Researcher: A loop phenylalanine, with an aspartate a few residues along, marks this site on PaaI, the phenylacetic acid degradation protein homolog from Sulfolobaceae.

The target sequence is: MKESPFLKFLNIELEEIREGYARVSGVVAKDFLNLHNTAHGSFIFAIADAAFEYISNFSRDSVALHMDIDFRRPVKEGEKVIAEAFEESSGKTTSLYRIIVKNEDGKLVAYVTALVYHLDN

The starting design, an 88-residue minibinder, is: SKELKRKVESLVEEYDAYDEEAENIDENDLAAIKSLYERVKALAEEAEAVKKAAPKPTKKGALVYYEIAVLLRHVKRLLKEVEAKNAQ

Modelled complex:
Amino acid sequence: MKESPFLKFLNIELEEIREGYARVSGVVAKDFLNLHNTAHGSFIFAIADAAFEYISNFSRDSVALHMDIDFRRPVKEGEKVIAEAFEESSGKTTSLYRIIVKNEDGKLVAYVTALVYHLDN
Amino acid sequence: SKELKRKVESLVEEYDAYDEEAENIDENDLAAIKSLYERVKALAEEAEAVKKAAPKPTKKGALVYYEIAVLLRHVKRLLKEVEAKNAQ
């Protein structure tokens, strides 16, 4: 089976996939820390982006047009994060997704919105 | 369950074989591409049935369901392209 080299490097794993929903998980490794010893924002974005790529490319070929992220809570080394992607609206040419990143306690870590264009609509 | 695990492993084995076949296929061979498309389409239908019957998701299952969906679209595109060439 094929896996993204980037997601493999980050050890981000797909946990569930179905039409309109995806869930991925990852653990904050030492190499992914920022200068404050919490998860680098780029790692939090990468796990949200992974969930988004899986959901948006499950049924159709899609490319991102816009992504927006709000960082709400830091995550420490060794903590697990879970990104869940939801289809908010589905159109013929574009679709809108919401991605919620949470820690193991269910606290909001980041909130993401994403707009895609469908290549073979 | 043992039956679910066995079914998921069967999906992985078929996927790996068809993915390799797709990688090596002659893009101008209509008959070969059409045959592969029909087998990948059948695999995708089987994967959906296995997913629907599962009591809860598994990581290997989720990944193979995703990869099969991607492969199906790839092979469908190959078929569209070779049919377009032959229609000219």

How do they meet?

Modeller: Every structure and change in binding here is a computed prediction, not a measurement. The binder's helix 1 lies against target M1 and K2. Its helix 3 runs from the target strand at E13 to I17, across Y54 and F58, to D61. Each trial makes replacements in the parent sequence, meaning the best binder so far, and is compared with it.

Researcher: What does V70->R, in helix 3, do to binding?

Modeller: It leaves predicted binding about the same. The valine only grazes target N57, whereas arginine reaches a salt bridge with target D61. Packing grows around target M1 and N57, but binder D19 loses its bridge to target K2, so gains and losses may cancel. The parent sequence stays.

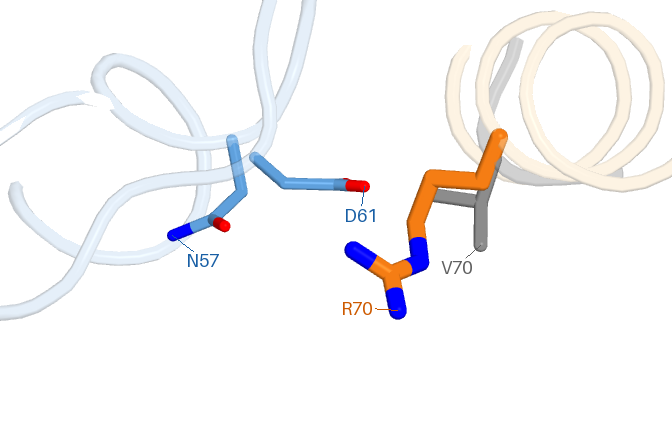
V70->R beside target N57 and D61, with the old side chain gray, the new one orange and target residues blue. Only one of the repeated predictions is pictured each time, with dashes for its possible hydrogen bonds; the description keeps to bonds found in a majority of the models.

Researcher: Would K59->V, A62->D and Y66->W, all in helix 3, disrupt binding?

Modeller: Yes, severely, in the prediction. In the parent sequence, K59 pairs with target E13, A62 rests on target L14 and E16, and Y66 lies against target Y54 and F58. The variant has no reliable placement. Removing a positive charge and adding a negative one beside an acidic strand could hurt, as could the larger ring, but these effects cannot be separated.

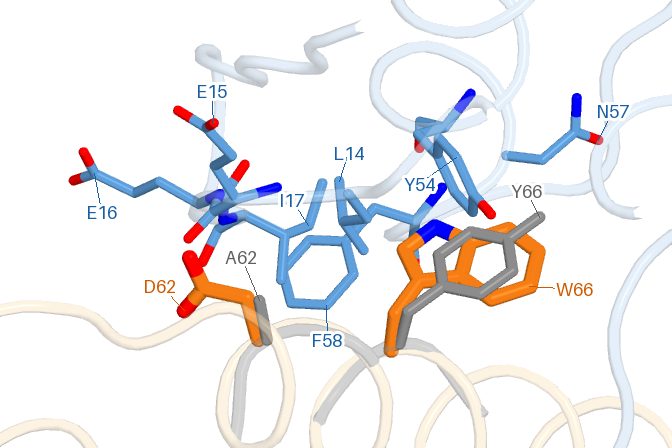
Y66->W and A62->D, overlaid on the parent's pose near target L14, E16, Y54 and F58.

Researcher: Would Y15->F and D19->E in helix 1, with R77->V in helix 3, bind better or worse than the parent sequence?

Modeller: Worse, as modelled. Phenylalanine keeps the tyrosine's packing on target M1, but the salt bridges from binder position 19 to target K2 and from position 77 to target D61 disappear. Those losses plausibly outweigh some new packing elsewhere.

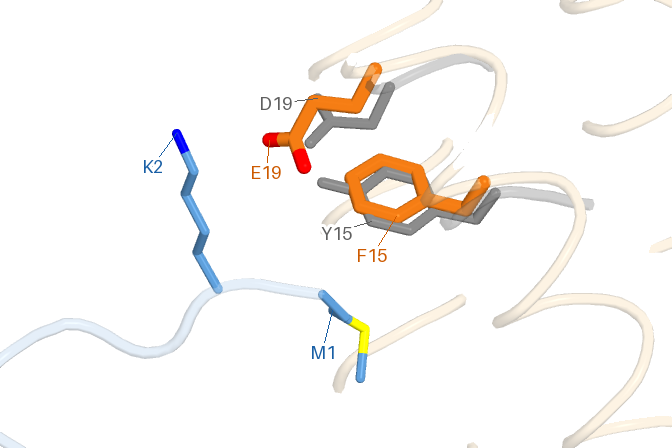
Y15->F and D19->E beside target M1 and K2.

Researcher: Does R77->Y alone make a stronger binder or a weaker one?

Modeller: A far weaker one is predicted. Arginine pairs with target D61, and with tyrosine no dependable pose emerges. A neutral ring cannot replace that charge pairing. Since the valine-containing variant suffers less, the ring's bulk may matter too.

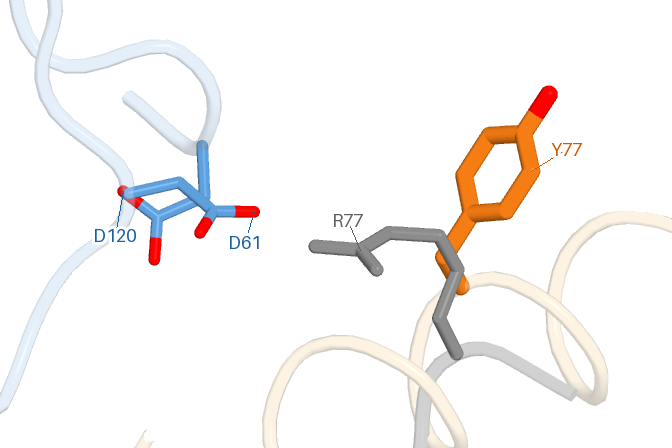
R77->Y near target D61 and D120.

Researcher: Explain what E67->D with R73->W, both in helix 3, does.

Modeller: The pair greatly impairs computed binding. Binder E67 merely brushes target K2, but R73 hydrogen-bonds to the backbone of target N57 and F58, lies along S59 and R60, and bridges to D61. The variant's position is uncertain. I suspect the loss of that network, though this trial does not isolate it.

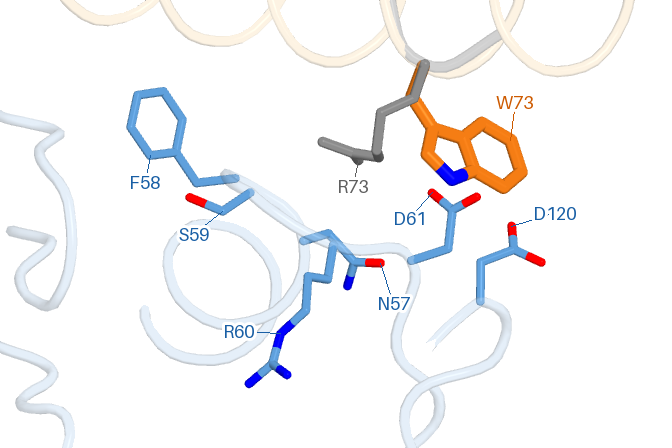
R73->W, overlaid on the parent's pose at target N57 to D61.

Researcher: Would R73->L by itself disrupt binding?

Modeller: Yes, predicted binding falls sharply. The arginine's hold on the target loop gives way to no well-defined arrangement. Leucine is hydrophobic, with neither a charge for target D61 nor side-chain donors for backbone carbonyls, which suggests that packing alone is insufficient here.

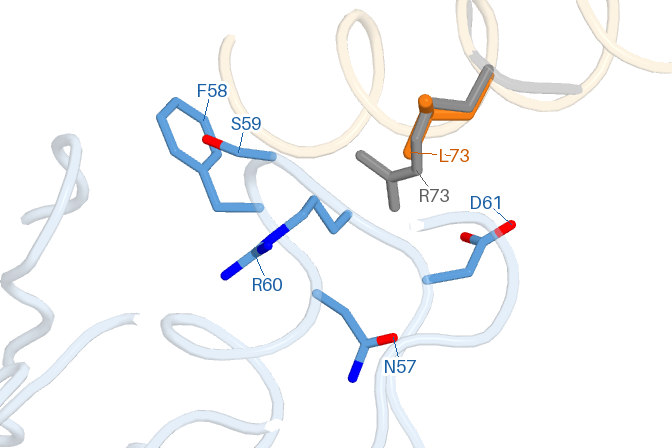
R73->L, superposed on the parent's pose beside target N57 to D61.

Researcher: Would D16->K in helix 1, with A69->I and R73->N in helix 3, bind better or worse?

Modeller: Far worse, by prediction. Binder D16 normally hydrogen-bonds to the backbone of target M1, and A69 sits against target F58; the variant cannot be placed with confidence. Asparagine is polar but probably too short, and lacks the charge, to stand in for R73. The charge reversal and bulkier isoleucine may contribute.

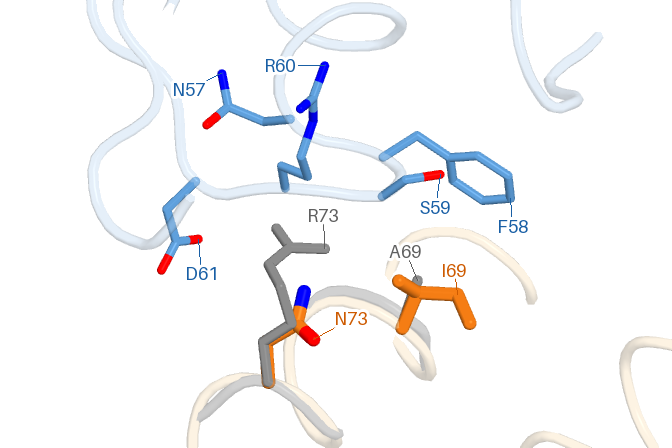
R73->N and A69->I, overlaid on the parent's pose at target N57 to D61.

Researcher: Is Y65->M, in helix 3, a stronger binder or a weaker one?

Modeller: Neither; it is expected to bind about equally. Tyrosine rests on target I17, while methionine only skims I17 and F58. Meanwhile binder K51 gains a hydrogen bond to the target's I17 backbone, and binder K59 a salt bridge to target E15, perhaps compensating. The replacement is not kept.

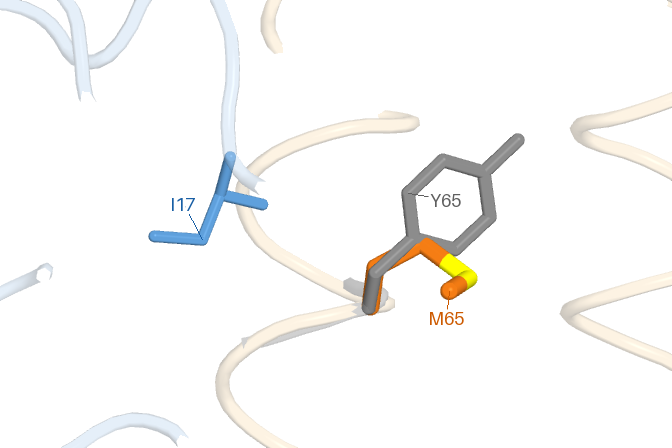
Y65->M beside target I17.

Researcher: What does K51->H, in helix 2, do?

Modeller: It enhances predicted binding and enters the parent sequence. Lysine hardly reaches target I17, R18 and F58, whereas histidine hydrogen-bonds to target E16 and the I17 backbone. Its compact, less flexible side chain may suit this strand edge. Binder Y65 also settles against target F58, although some packing on target E15 and E16 is lost.

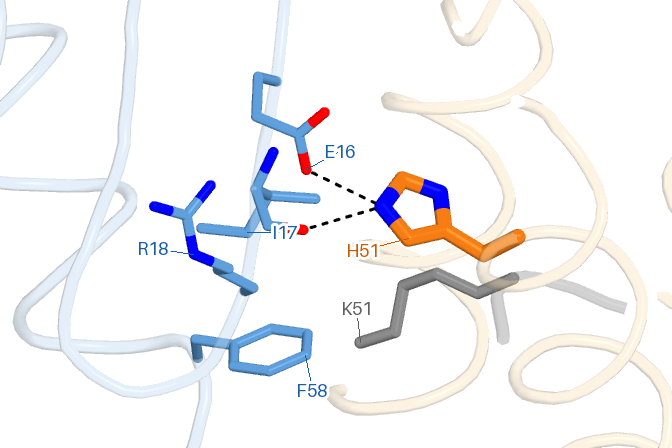
K51->H among target E16, I17, R18 and F58.

Researcher: Would R73->F disrupt binding of this new parent sequence?

Modeller: Yes, modelled binding is badly disrupted. No trustworthy pose replaces the arginine's contacts with target N57 to D61. Phenylalanine offers a broad surface, but this loop appears to need hydrogen bonds and charge.

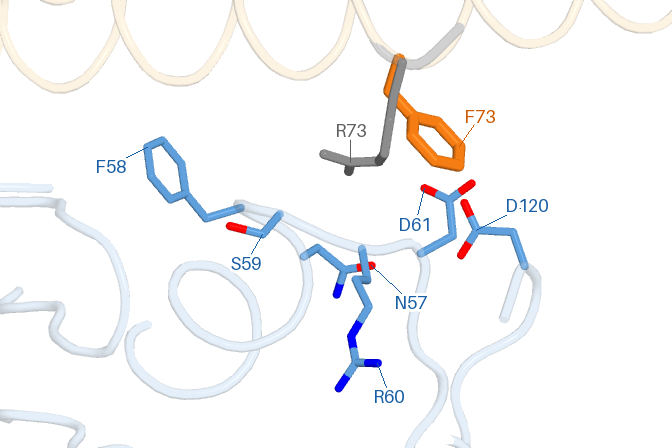
R73->F, laid onto the parent's pose near target N57 to D61.

Researcher: Would R73->A with R77->K bind better or worse?

Modeller: Much worse, according to the prediction. Both arginines pair with target D61, and without them the binder's placement is unresolved. Lysine keeps a positive charge, but apparently cannot make up for what alanine removes. Its effect alone is unknown.

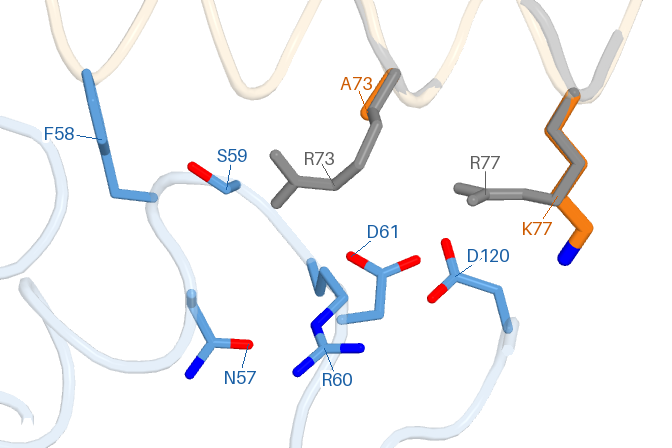
R73->A and R77->K, overlaid on the parent's pose at target N57 to D61.

Researcher: Which describes D19->E, Y65->Q and Y66->L together, stronger or weaker?

Modeller: Far weaker, as computed. Binder D19 pairs with target K2, while the tyrosines together cover target I17, Y54 and F58. The variant has no convincing pose. Taking both rings off that hydrophobic patch is a plausible cause, but no single replacement can be blamed.

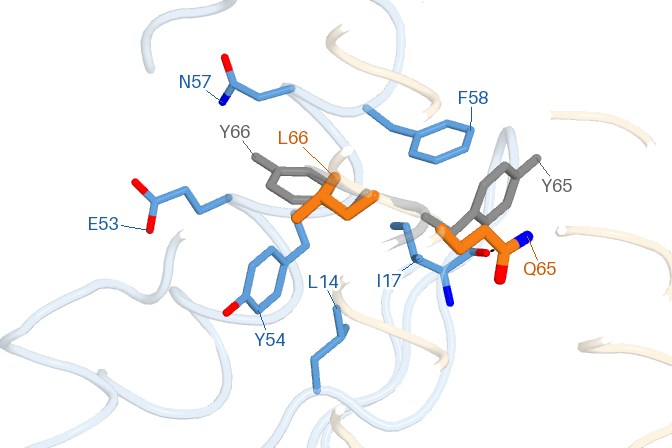
Y66->L and Y65->Q near target I17, Y54 and F58.

Researcher: Explain what D16->G with A62->L does.

Modeller: It impairs predicted binding. Glycine loses the hydrogen bond to the target's M1 backbone, while leucine extends alanine's contact with target L14 to E15 and E16. Despite gains elsewhere, binder L63 and V64 leave target M1, and binder D19 leaves target K2. Glycine may loosen helix 1, or leucine may shift helix 3.

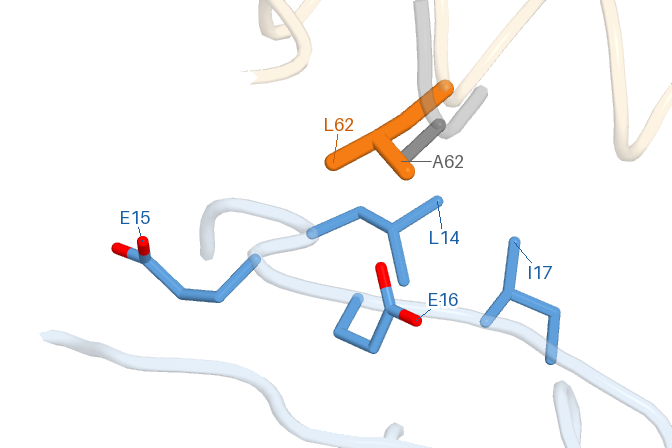
A62->L against target L14 to I17.

Researcher: Would Y65->R with E67->N disrupt binding?

Modeller: No, it is predicted to enhance binding, and both are carried forward. Arginine trades the tyrosine's packing on target I17 and F58 for a hydrogen bond to the I17 backbone. Asparagine keeps the contact with target K2 and adds a hydrogen bond to its backbone. Binder P57 and A62 return to target E16, while binder H51 loses its hydrogen bonds. The new backbone bonds may explain the gain, but the credit belongs to the pair.

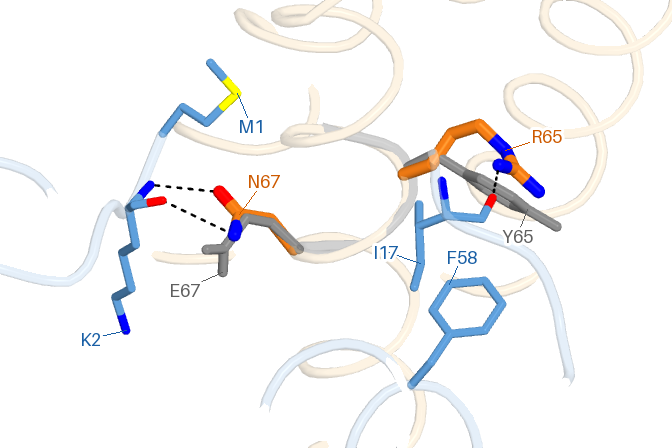
E67->N and Y65->R with target M1, K2, I17 and F58.

Researcher: Would Y66->R bind better or worse than that parent sequence?

Modeller: Far worse, in the model. Tyrosine lies against target Y54, N57 and F58, and with arginine the complex is poorly defined. A flexible, charged side chain probably suits this aromatic patch less well than a ring.

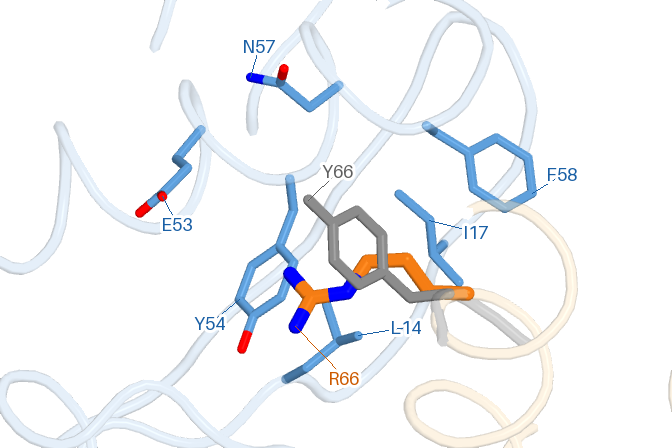
Y66->R, overlaid on the parent's pose near target Y54, N57 and F58.

Researcher: Do V70->R, K80->E and A84->K, all in helix 3, make a stronger binder or a weaker one?

Modeller: A stronger one is predicted, and all three join the parent sequence. Position 70 again goes from grazing target N57 to bridging with D61, this time with no loss elsewhere. Positions 80 and 84 make no lasting target contact before or after. V70->R alone is about neutral in the starting design, so the gain may depend on its companions or the changed parent; the contacts cannot settle which.

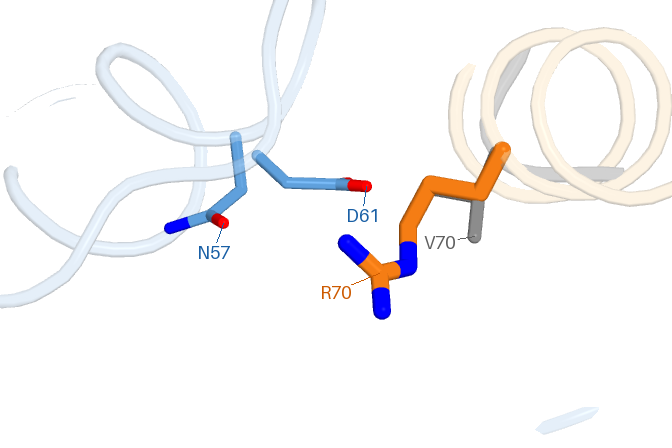
V70->R beside target N57 and D61.

Researcher: What does P57->Y, in the loop before helix 3, do together with R73->T?

Modeller: It greatly impairs computed binding. Proline's contact with target E16 and arginine's network at target N57 to D61 vanish, and neither new residue holds on to the target. Binder K59 and A62 also lose contacts on the acidic strand. Short, neutral threonine fits the pattern at position 73, though losing proline may matter too.

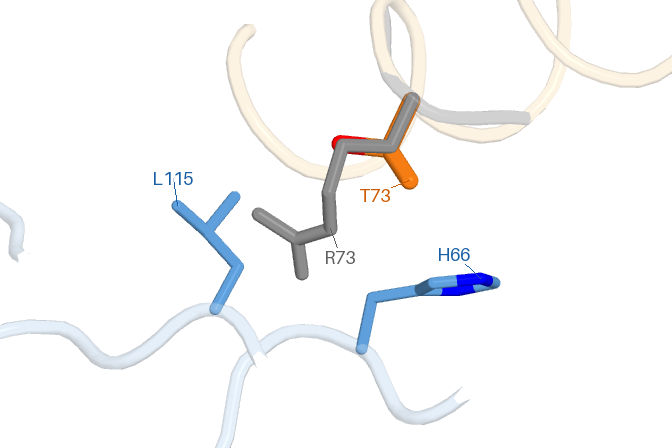
R73->T, with the parent binder laid onto the new pose, near target H66 and L115.

Researcher: Which design comes out best overall?

Modeller: The one carrying K51->H, Y65->R, E67->N, V70->R, K80->E and A84->K. It is predicted to bind far better than the start, with a confidently modelled interface.

Its sequence is: SKELKRKVESLVEEYDAYDEEAENIDENDLAAIKSLYERVKALAEEAEAVHKAAPKPTKKGALVRYNIARLLRHVKRLLEEVEKKNAQ

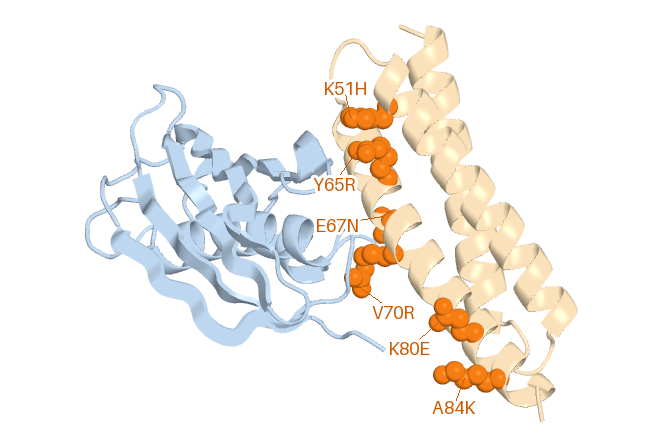
The final complex, with the target pale blue, the binder pale orange and side chains that differ from the start as orange spheres.

Researcher: What does this target want from a binder?

Modeller: The predictions favor arginine at binder position 73 most clearly, where its length, donors and charge engage both the target loop's backbone and D61. Arginines at 77 and 70 join it around that aspartate. They also favor tyrosine at 66 against target Y54 and F58, with alanines retained at 62 and 69, although those are only changed alongside other replacements.

At the edges, they favor polar side chains that reach the target's backbone: binder R65 to target I17, N67 to target K2 and D16 to target M1. Binder H51 helps when introduced, though its hydrogen bonds do not persist. Binder D19 and K59 supply opposite charges for target K2 and E13.

They argue against neutral residues at 73 or 77 and arginine at 66, and, less directly, against adding negative charge beside the acidic strand or loosening the hold on the target's N-terminus.